User: The target is a SAP domain-containing protein from Dothideomycetes, possibly just one domain of it, and the binder is a nanobody.

Target: MAPTPSTTPSKTTNTTPKVPASSAASPGKEEIKDRLNRQENRTKAVNTNNIARVTNSQLTSADEKLQPLYSLKTNRPLDNFPPTAKNISRLSDIQLDAMLSGLEADRTGSKEQKVERLRMHLGLKPNPP

Starting nanobody: QVQLVETGGGLVQPGGSLRLSCAASGFTFSENSMGWARQVPGKGLEWVSYIDVDGDSFYQDSVKGRFTISRDNAKSTVYLQMNSLKPEDTAVYYCATNFTYGGDYEGSASWGQGTQVTVSS

Here is the predicted structure of the unmutated complex.
Amino acid sequence: MAPTPSTTPSKTTNTTPKVPASSAASPGKEEIKDRLNRQENRTKAVNTNNIARVTNSQLTSADEKLQPLYSLKTNRPLDNFPPTAKNISRLSDIQLDAMLSGLEADRTGSKEQKVERLRMHLGLKPNPP
Amino acid sequence: QVQLVETGGGLVQPGGSLRLSCAASGFTFSENSMGWARQVPGKGLEWVSYIDVDGDSFYQDSVKGRFTISRDNAKSTVYLQMNSLKPEDTAVYYCATNFTYGGDYEGSASWGQGTQVTVSS
């Protein structure tokens, strides 16, 4: 999470608006509970994804079904998860960015760089030249 | 049963604005990601924008900076604010949800009936 004092679950923009000169407020009980739930979801998703990554690393064909990764934000399977490694190149830019966001992965660079980053998260070898 | 109803389409001149709405029912709206896709004449269906349960939004390159997706969980409604419209934005716009979960991969998204957007002088 960002080091800012904000605890809202919505994404903090990379360009933060100026905060009014009002006093800082402590998080309420519900905000603290929401933070703990998000951290638990993240930990569970990391564990699930480590196991899935191992399984996917053992696949021998680009036509075999991938084990899905889970969003670190929600601990639910990533939306529109590609069924096979062949399908990764057919992801739209929106789908790719959303998947990388759910994995808390870097979304900068070319589409090719993002595809290779997603393949790494899936446990797949780098796409050969 | 899942129902998605798009409204807000119409005819607008280039440079104009429209706001699409999608009223949803039959599922727990706040726990589901929402998206907008469009069917451009002579082209296939393409994703336009997507908003997840945390309210993070994503856009195709051709609409970034012009379109804004948002959601109102209290009203079970997702919106697409479309500014600086161009003739190439002419399409039928569809709201979508219920993307595949749980390790089973299927194209099981639920779609609305669509709303026509026409950008023409």

Where is the binding site?

Reply: It spans a target loop from Lys73 to Pro83 and a largely helical stretch beyond. The nanobody's Asp52 and Asp56 form salt bridges with target Lys73, while its Ser33 and Tyr50 hydrogen-bond to target Asp79. Numbering is sequential along each chain, not an antibody scheme. All structures and outcomes here are predicted, and none is measured.

User: The first round is Y59F in CDR2, where Tyr59 grazes target Ile94. Does it make the nanobody stick better?

Reply: No, predicted binding stays roughly where it was. Phe59 also grazes target Ile94, so the hydroxyl seems unimportant, though some contacts elsewhere rearrange. The starting design remains the baseline, which changes only when a variant improves on it.

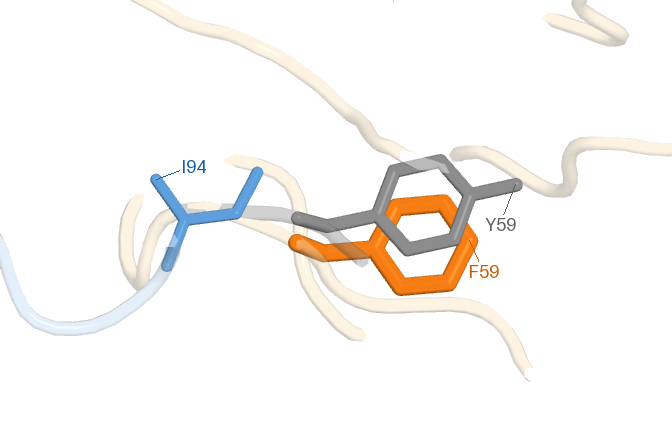
Y59F beside target Ile94, with the old side chain gray, the new one orange and target residues blue. Throughout, dashed lines are the polar contacts of just the one model drawn; the text follows the consensus of the predictions, so the two can differ.

User: In D52R/Y101V, Asp52 bridges to target Lys73, while Tyr101 in CDR3 has no stable contact. Has binding improved over the baseline?

Reply: No, predicted binding has declined sharply, and no reliable pose emerges. Arginine probably repels the lysine that aspartate attracts, but the two substitutions cannot be judged separately.

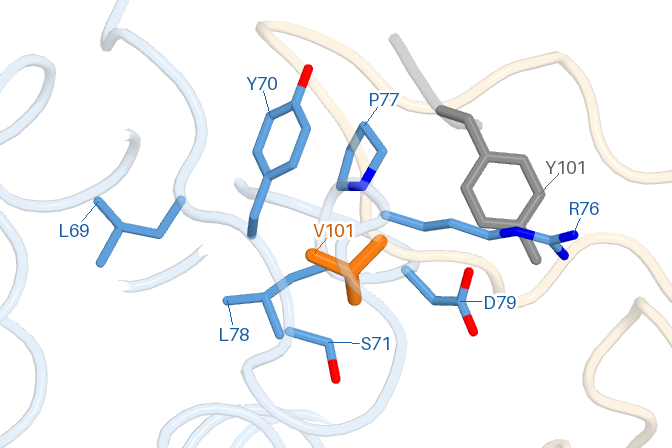
Y101V laid onto the earlier design's pose, near target Tyr70, Arg76, Leu78 and Asp79.

User: Y101F alone removes the hydroxyl from that unengaged tyrosine. True or false: variant and baseline bind about equally?

Reply: False; the variant is predicted to bind better and becomes the baseline. The pose shifts, and Phe101 settles against target Asn80, Pro82, Pro83, Asn87 and Leu91. Binder Tyr105 leaves those prolines, and binder Glu31 loses its salt bridge to target Arg76. The proline and leucine surface likely suits a nonpolar ring with no hydroxyl to bury.

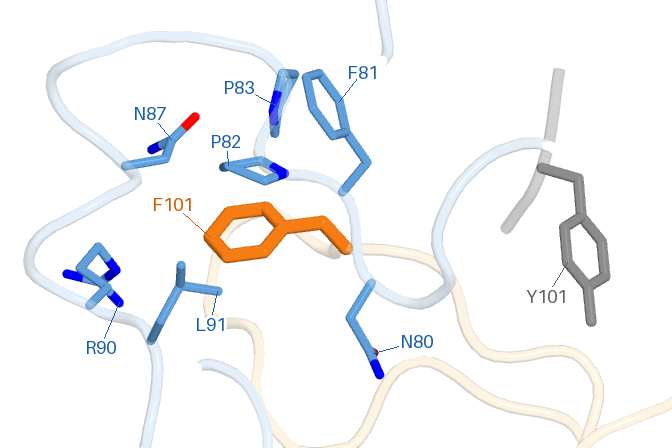
Y101F with the old binder laid onto the new pose, near target Pro82, Pro83, Asn87 and Leu91.

User: Phe99 in CDR3 rests on target Asp79 and shares a backbone hydrogen bond with target Asn80. Does F99A weaken binding?

Reply: Yes, it is predicted to. Ala99 holds no lasting contact, and the pose moves. Binder Asn98 picks up target Asp79, but binder Phe101 loses target Pro82, Pro83 and Asn87. The ring at 99 may position CDR3 for both the backbone bond and that packing.

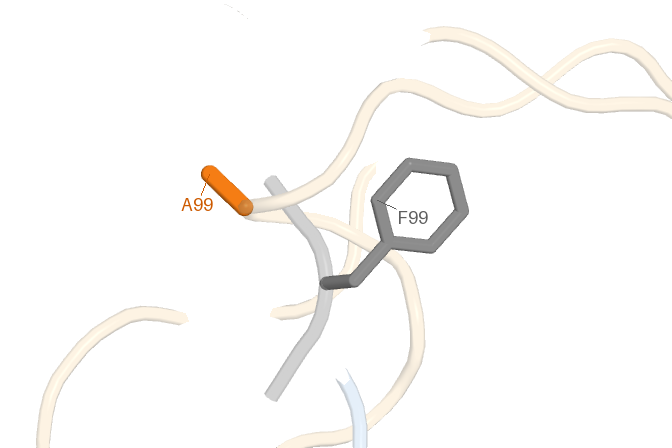
F99A with the old binder laid onto the new pose and no target residue close enough to draw.

User: Phe58 in CDR2 lies against target Asp97, Ala98, Ser101 and Arg107. Does F58H make the nanobody stick better?

Reply: No, it makes predicted binding far worse, with no dependable placement on the target. The smaller, more polar histidine is probably a poor cover for this helix face.

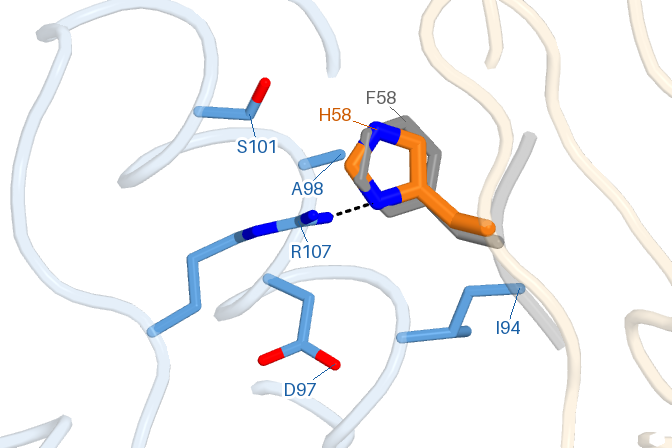
F58H with target Ile94, Asp97, Ala98, Ser101 and Arg107.

User: F101M replaces the ring lying on the target patch around Pro82, Pro83 and Leu91. Has binding improved over the baseline?

Reply: No, modelled binding has declined. Met101 packs only against target Phe81. Being nonpolar seems insufficient here, since a flexible chain lacks the broad face that a ring offers prolines.

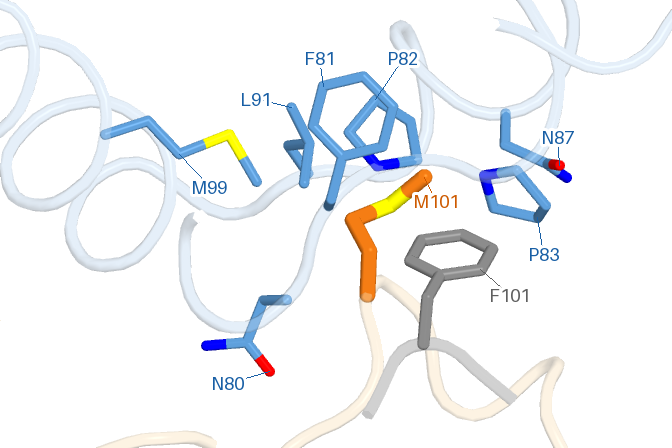
F101M with target Phe81, Pro82, Pro83, Asn87 and Leu91.

User: In D54E/S108G, Asp54 in CDR2 leans on target Lys73, and Ser108 in CDR3 brushes target Asn80. I claim binding is about equal. True or false?

Reply: False; the variant is computed to bind better, and both substitutions carry forward. Glu54 and Gly108 keep the same contacts, which leaves the gain unexplained. Glutamate's reach or glycine's backbone freedom might help, but neither can be credited alone.

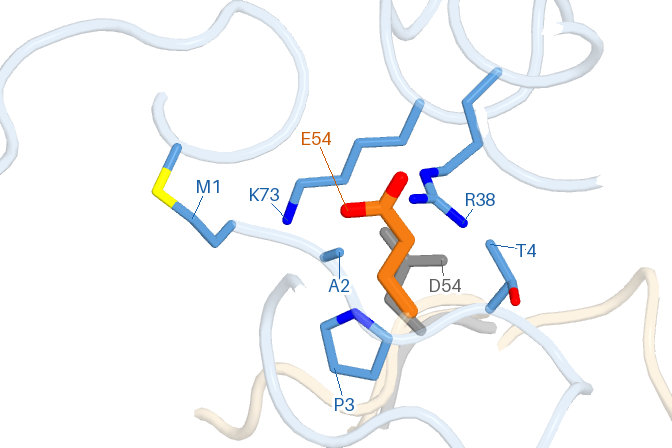
D54E with target Lys73, Arg38 and the stretch from Met1 to Thr4.

User: F58Y adds a hydroxyl to the ring covering target Asp97, Ala98, Ser101 and Arg107. Does it weaken binding?

Reply: Yes, severely, according to the prediction. Tyr58 hydrogen-bonds to target Lys73 and Ser101, and its packing gains target Ile94 while losing Arg107. The new bonds may not repay the cost of stripping water from the hydroxyl. As with histidine, polarity seems unwelcome here.

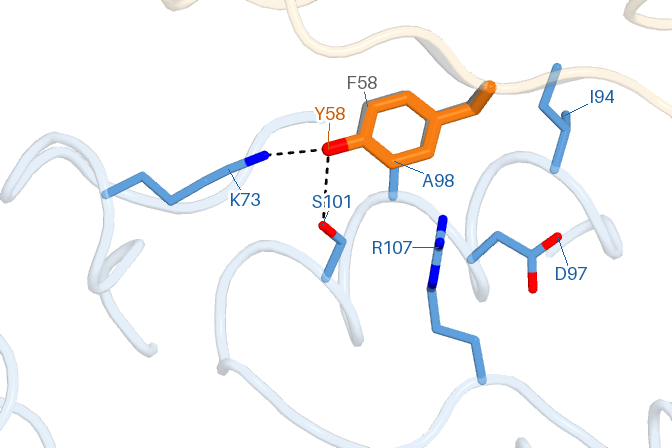
F58Y with the old binder laid onto the new pose, near target Lys73, Ile94, Ser101 and Arg107.

User: Binder Phe101 now contacts target Asn80 through Pro83, plus Asn87 and Leu91. Does F101W make the nanobody stick better?

Reply: No, expected binding is about the same, so phenylalanine stays. In a shifted pose, Trp101 retains target Pro82, Pro83, Asn87 and Leu91, and binder Asp61 moves clear of the like-charged target Asp93. The patch apparently accepts a larger ring without rewarding it.

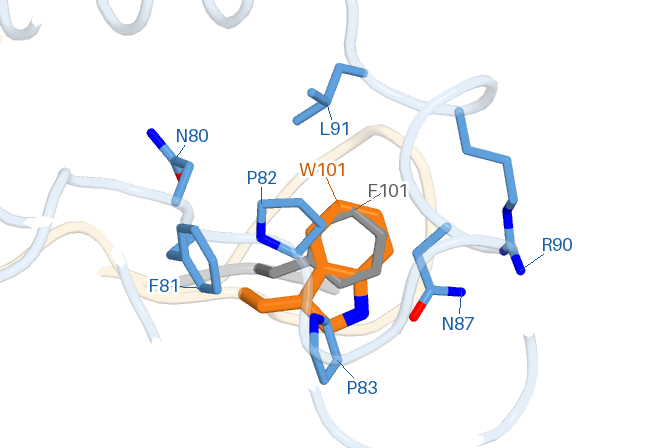
F101W with target Pro82, Pro83, Asn87, Arg90 and Leu91.

User: N32L/D52F changes Asn32 in CDR1, which has no consistent contact, and Asp52, the partner of target Lys73. Is binding improved compared with the baseline?

Reply: No, predicted binding has fallen steeply, and the pose is uncertain. Phenylalanine cannot form the salt bridge, a plausible cause, although the leucine may contribute.

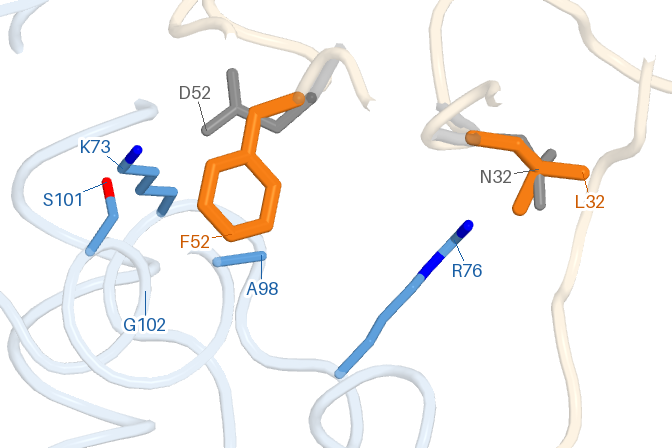
N32L/D52F laid onto the earlier design's pose, near target Lys73, Arg76, Ala98 and Ser101.

User: Val53 in CDR2 only skims target Thr74. True or false: V53H binds about as well as the baseline?

Reply: False; it is predicted to bind worse. His53 packs against target Thr74, and the binder's framework Trp47 gains target Gln95. These added contacts do not explain the decline.

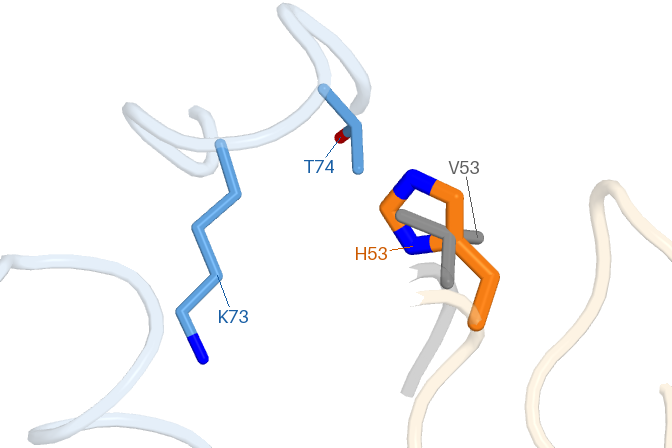
V53H with target Lys73 and Thr74.

User: D52Y on its own replaces the aspartate paired with target Lys73. Does it weaken binding?

Reply: Yes, predicted binding is much weaker, with no trustworthy pose. Losing the charge probably hurts, and a bulky ring may also crowd the site.

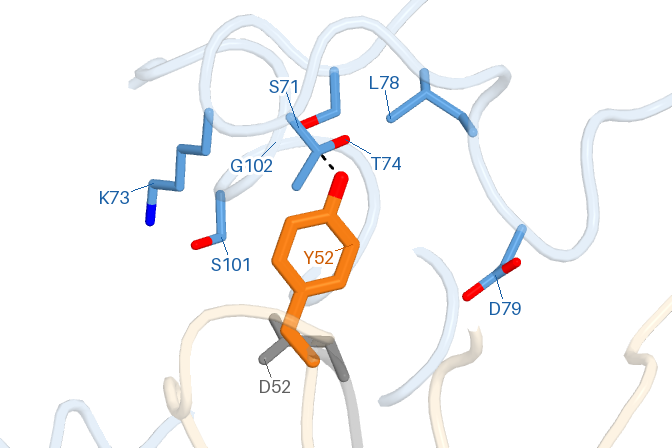
D52Y with target Lys73, Thr74, Asp79 and Ser101.

User: V53Q/F101D changes the valine at the edge of target Thr74 and the ring on the target's proline patch. Does the nanobody stick better?

Reply: No, computed binding is far worse, and no convincing arrangement is found. A small, charged aspartate likely suits that largely nonpolar patch poorly, though the glutamine's share is unknown.

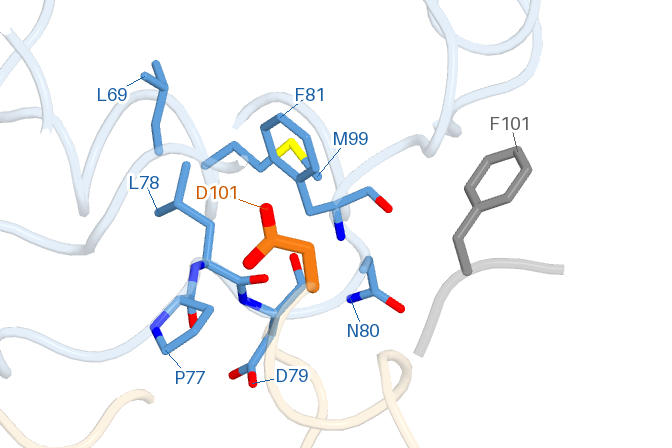
F101D laid onto the earlier design's pose, near target Leu78, Asp79, Asn80 and Phe81.

User: Asn98 in CDR3 has no persistent target contact. Compared with the baseline, has N98H improved binding?

Reply: Yes, predicted binding has improved, and His98 joins the baseline. The pose shifts, yet the histidine has no persistent contact either. It may act indirectly by shaping CDR3, but the contacts cannot establish that.

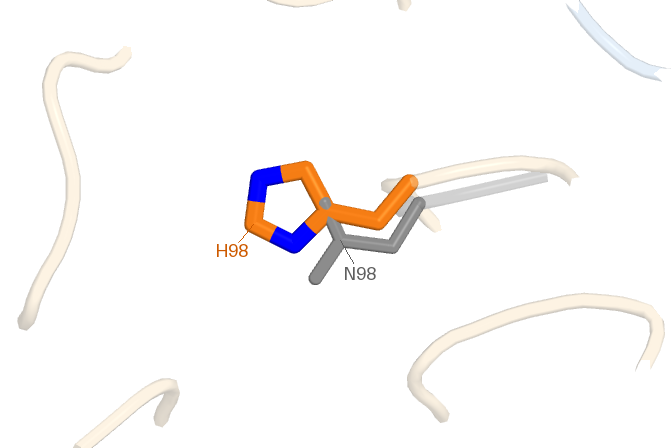
N98H, with no target residue close enough to draw.

User: Binder Gly108 lightly touches target Asn80. My claim is that G108I leaves binding about equal. True or false?

Reply: False; the variant is expected to bind far worse. Ile108 finds no stable contact, and binder Phe99 loses its backbone hydrogen bond to target Asn80. A bulky, branched side chain probably distorts CDR3 where glycine or serine fits.

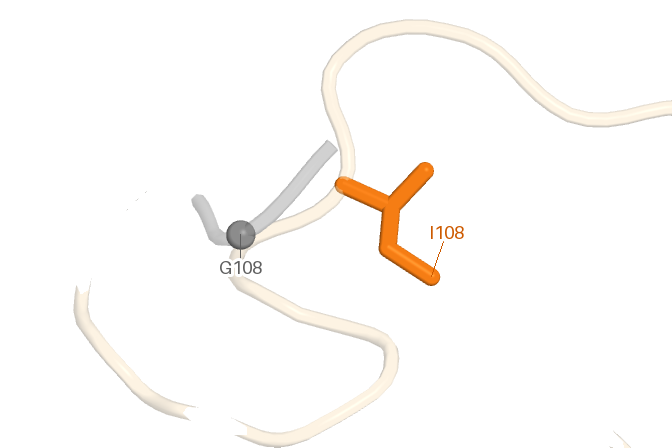
G108I, with no target residue within drawing range.

User: D52L swaps the aspartate bridging to target Lys73 for a neutral residue of similar shape. Does it weaken binding?

Reply: Yes, in the prediction it does. The pose shifts, Leu52 merely grazes target Asp79, Ala98 and Ser101, and binder Val53 comes off target Thr74, although binder Phe101 gains target Phe81. Every replacement tried at 52 removes the negative charge and fares worse, suggesting that the salt bridge matters.

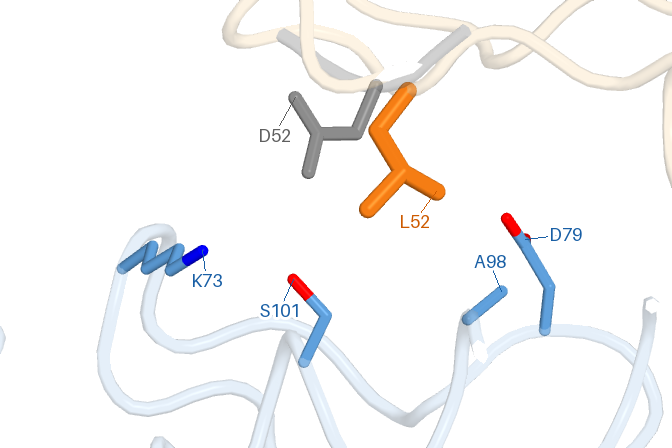
D52L with target Lys73, Asp79, Ala98 and Ser101.

User: Which design is best overall?

Reply: The one carrying D54E/N98H/Y101F/S108G. It is predicted to bind far better than the start, and its interface is modelled with confidence.

Final nanobody: QVQLVETGGGLVQPGGSLRLSCAASGFTFSENSMGWARQVPGKGLEWVSYIDVEGDSFYQDSVKGRFTISRDNAKSTVYLQMNSLKPEDTAVYYCATHFTFGGDYEGGASWGQGTQVTVSS

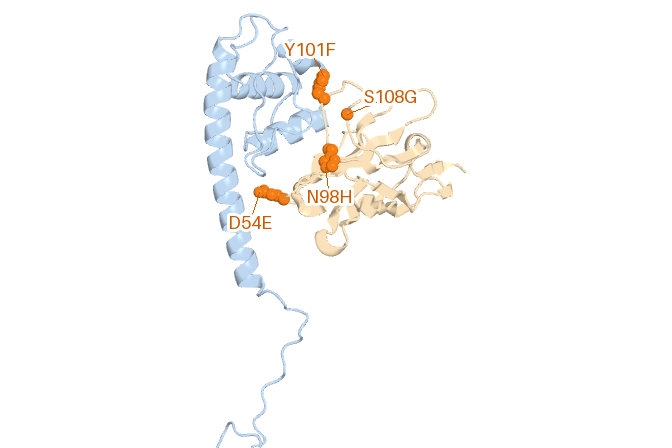
The whole final complex, with the target pale blue, the binder pale orange and side chains that differ from the start as orange spheres.

User: What does this target want from a binder?

Reply: The predictions favor acidic residues around target Lys73, with binder Asp52 and Asp56 forming salt bridges and Glu54 alongside. They also favor three nonpolar rings on the binder: Phe58 on the target helix around Ala98, Phe99 by target Asp79 and Asn80, and Phe101 on target Pro82, Pro83 and Leu91, where tryptophan does about as well. Histidine at binder position 98 and a small residue at 108 appear to give indirect support. Binder Glu31 pairs with target Arg76, and binder Ser33 and Tyr50 hydrogen-bond to target Asp79, though these three and Asp56 go untested.

On the binder, the predictions argue against removing the charge at 52, placing histidine at 53, adding polarity at 58, giving up the rings at 99 or 101, restoring the hydroxyl at 101, and adding bulk at 108.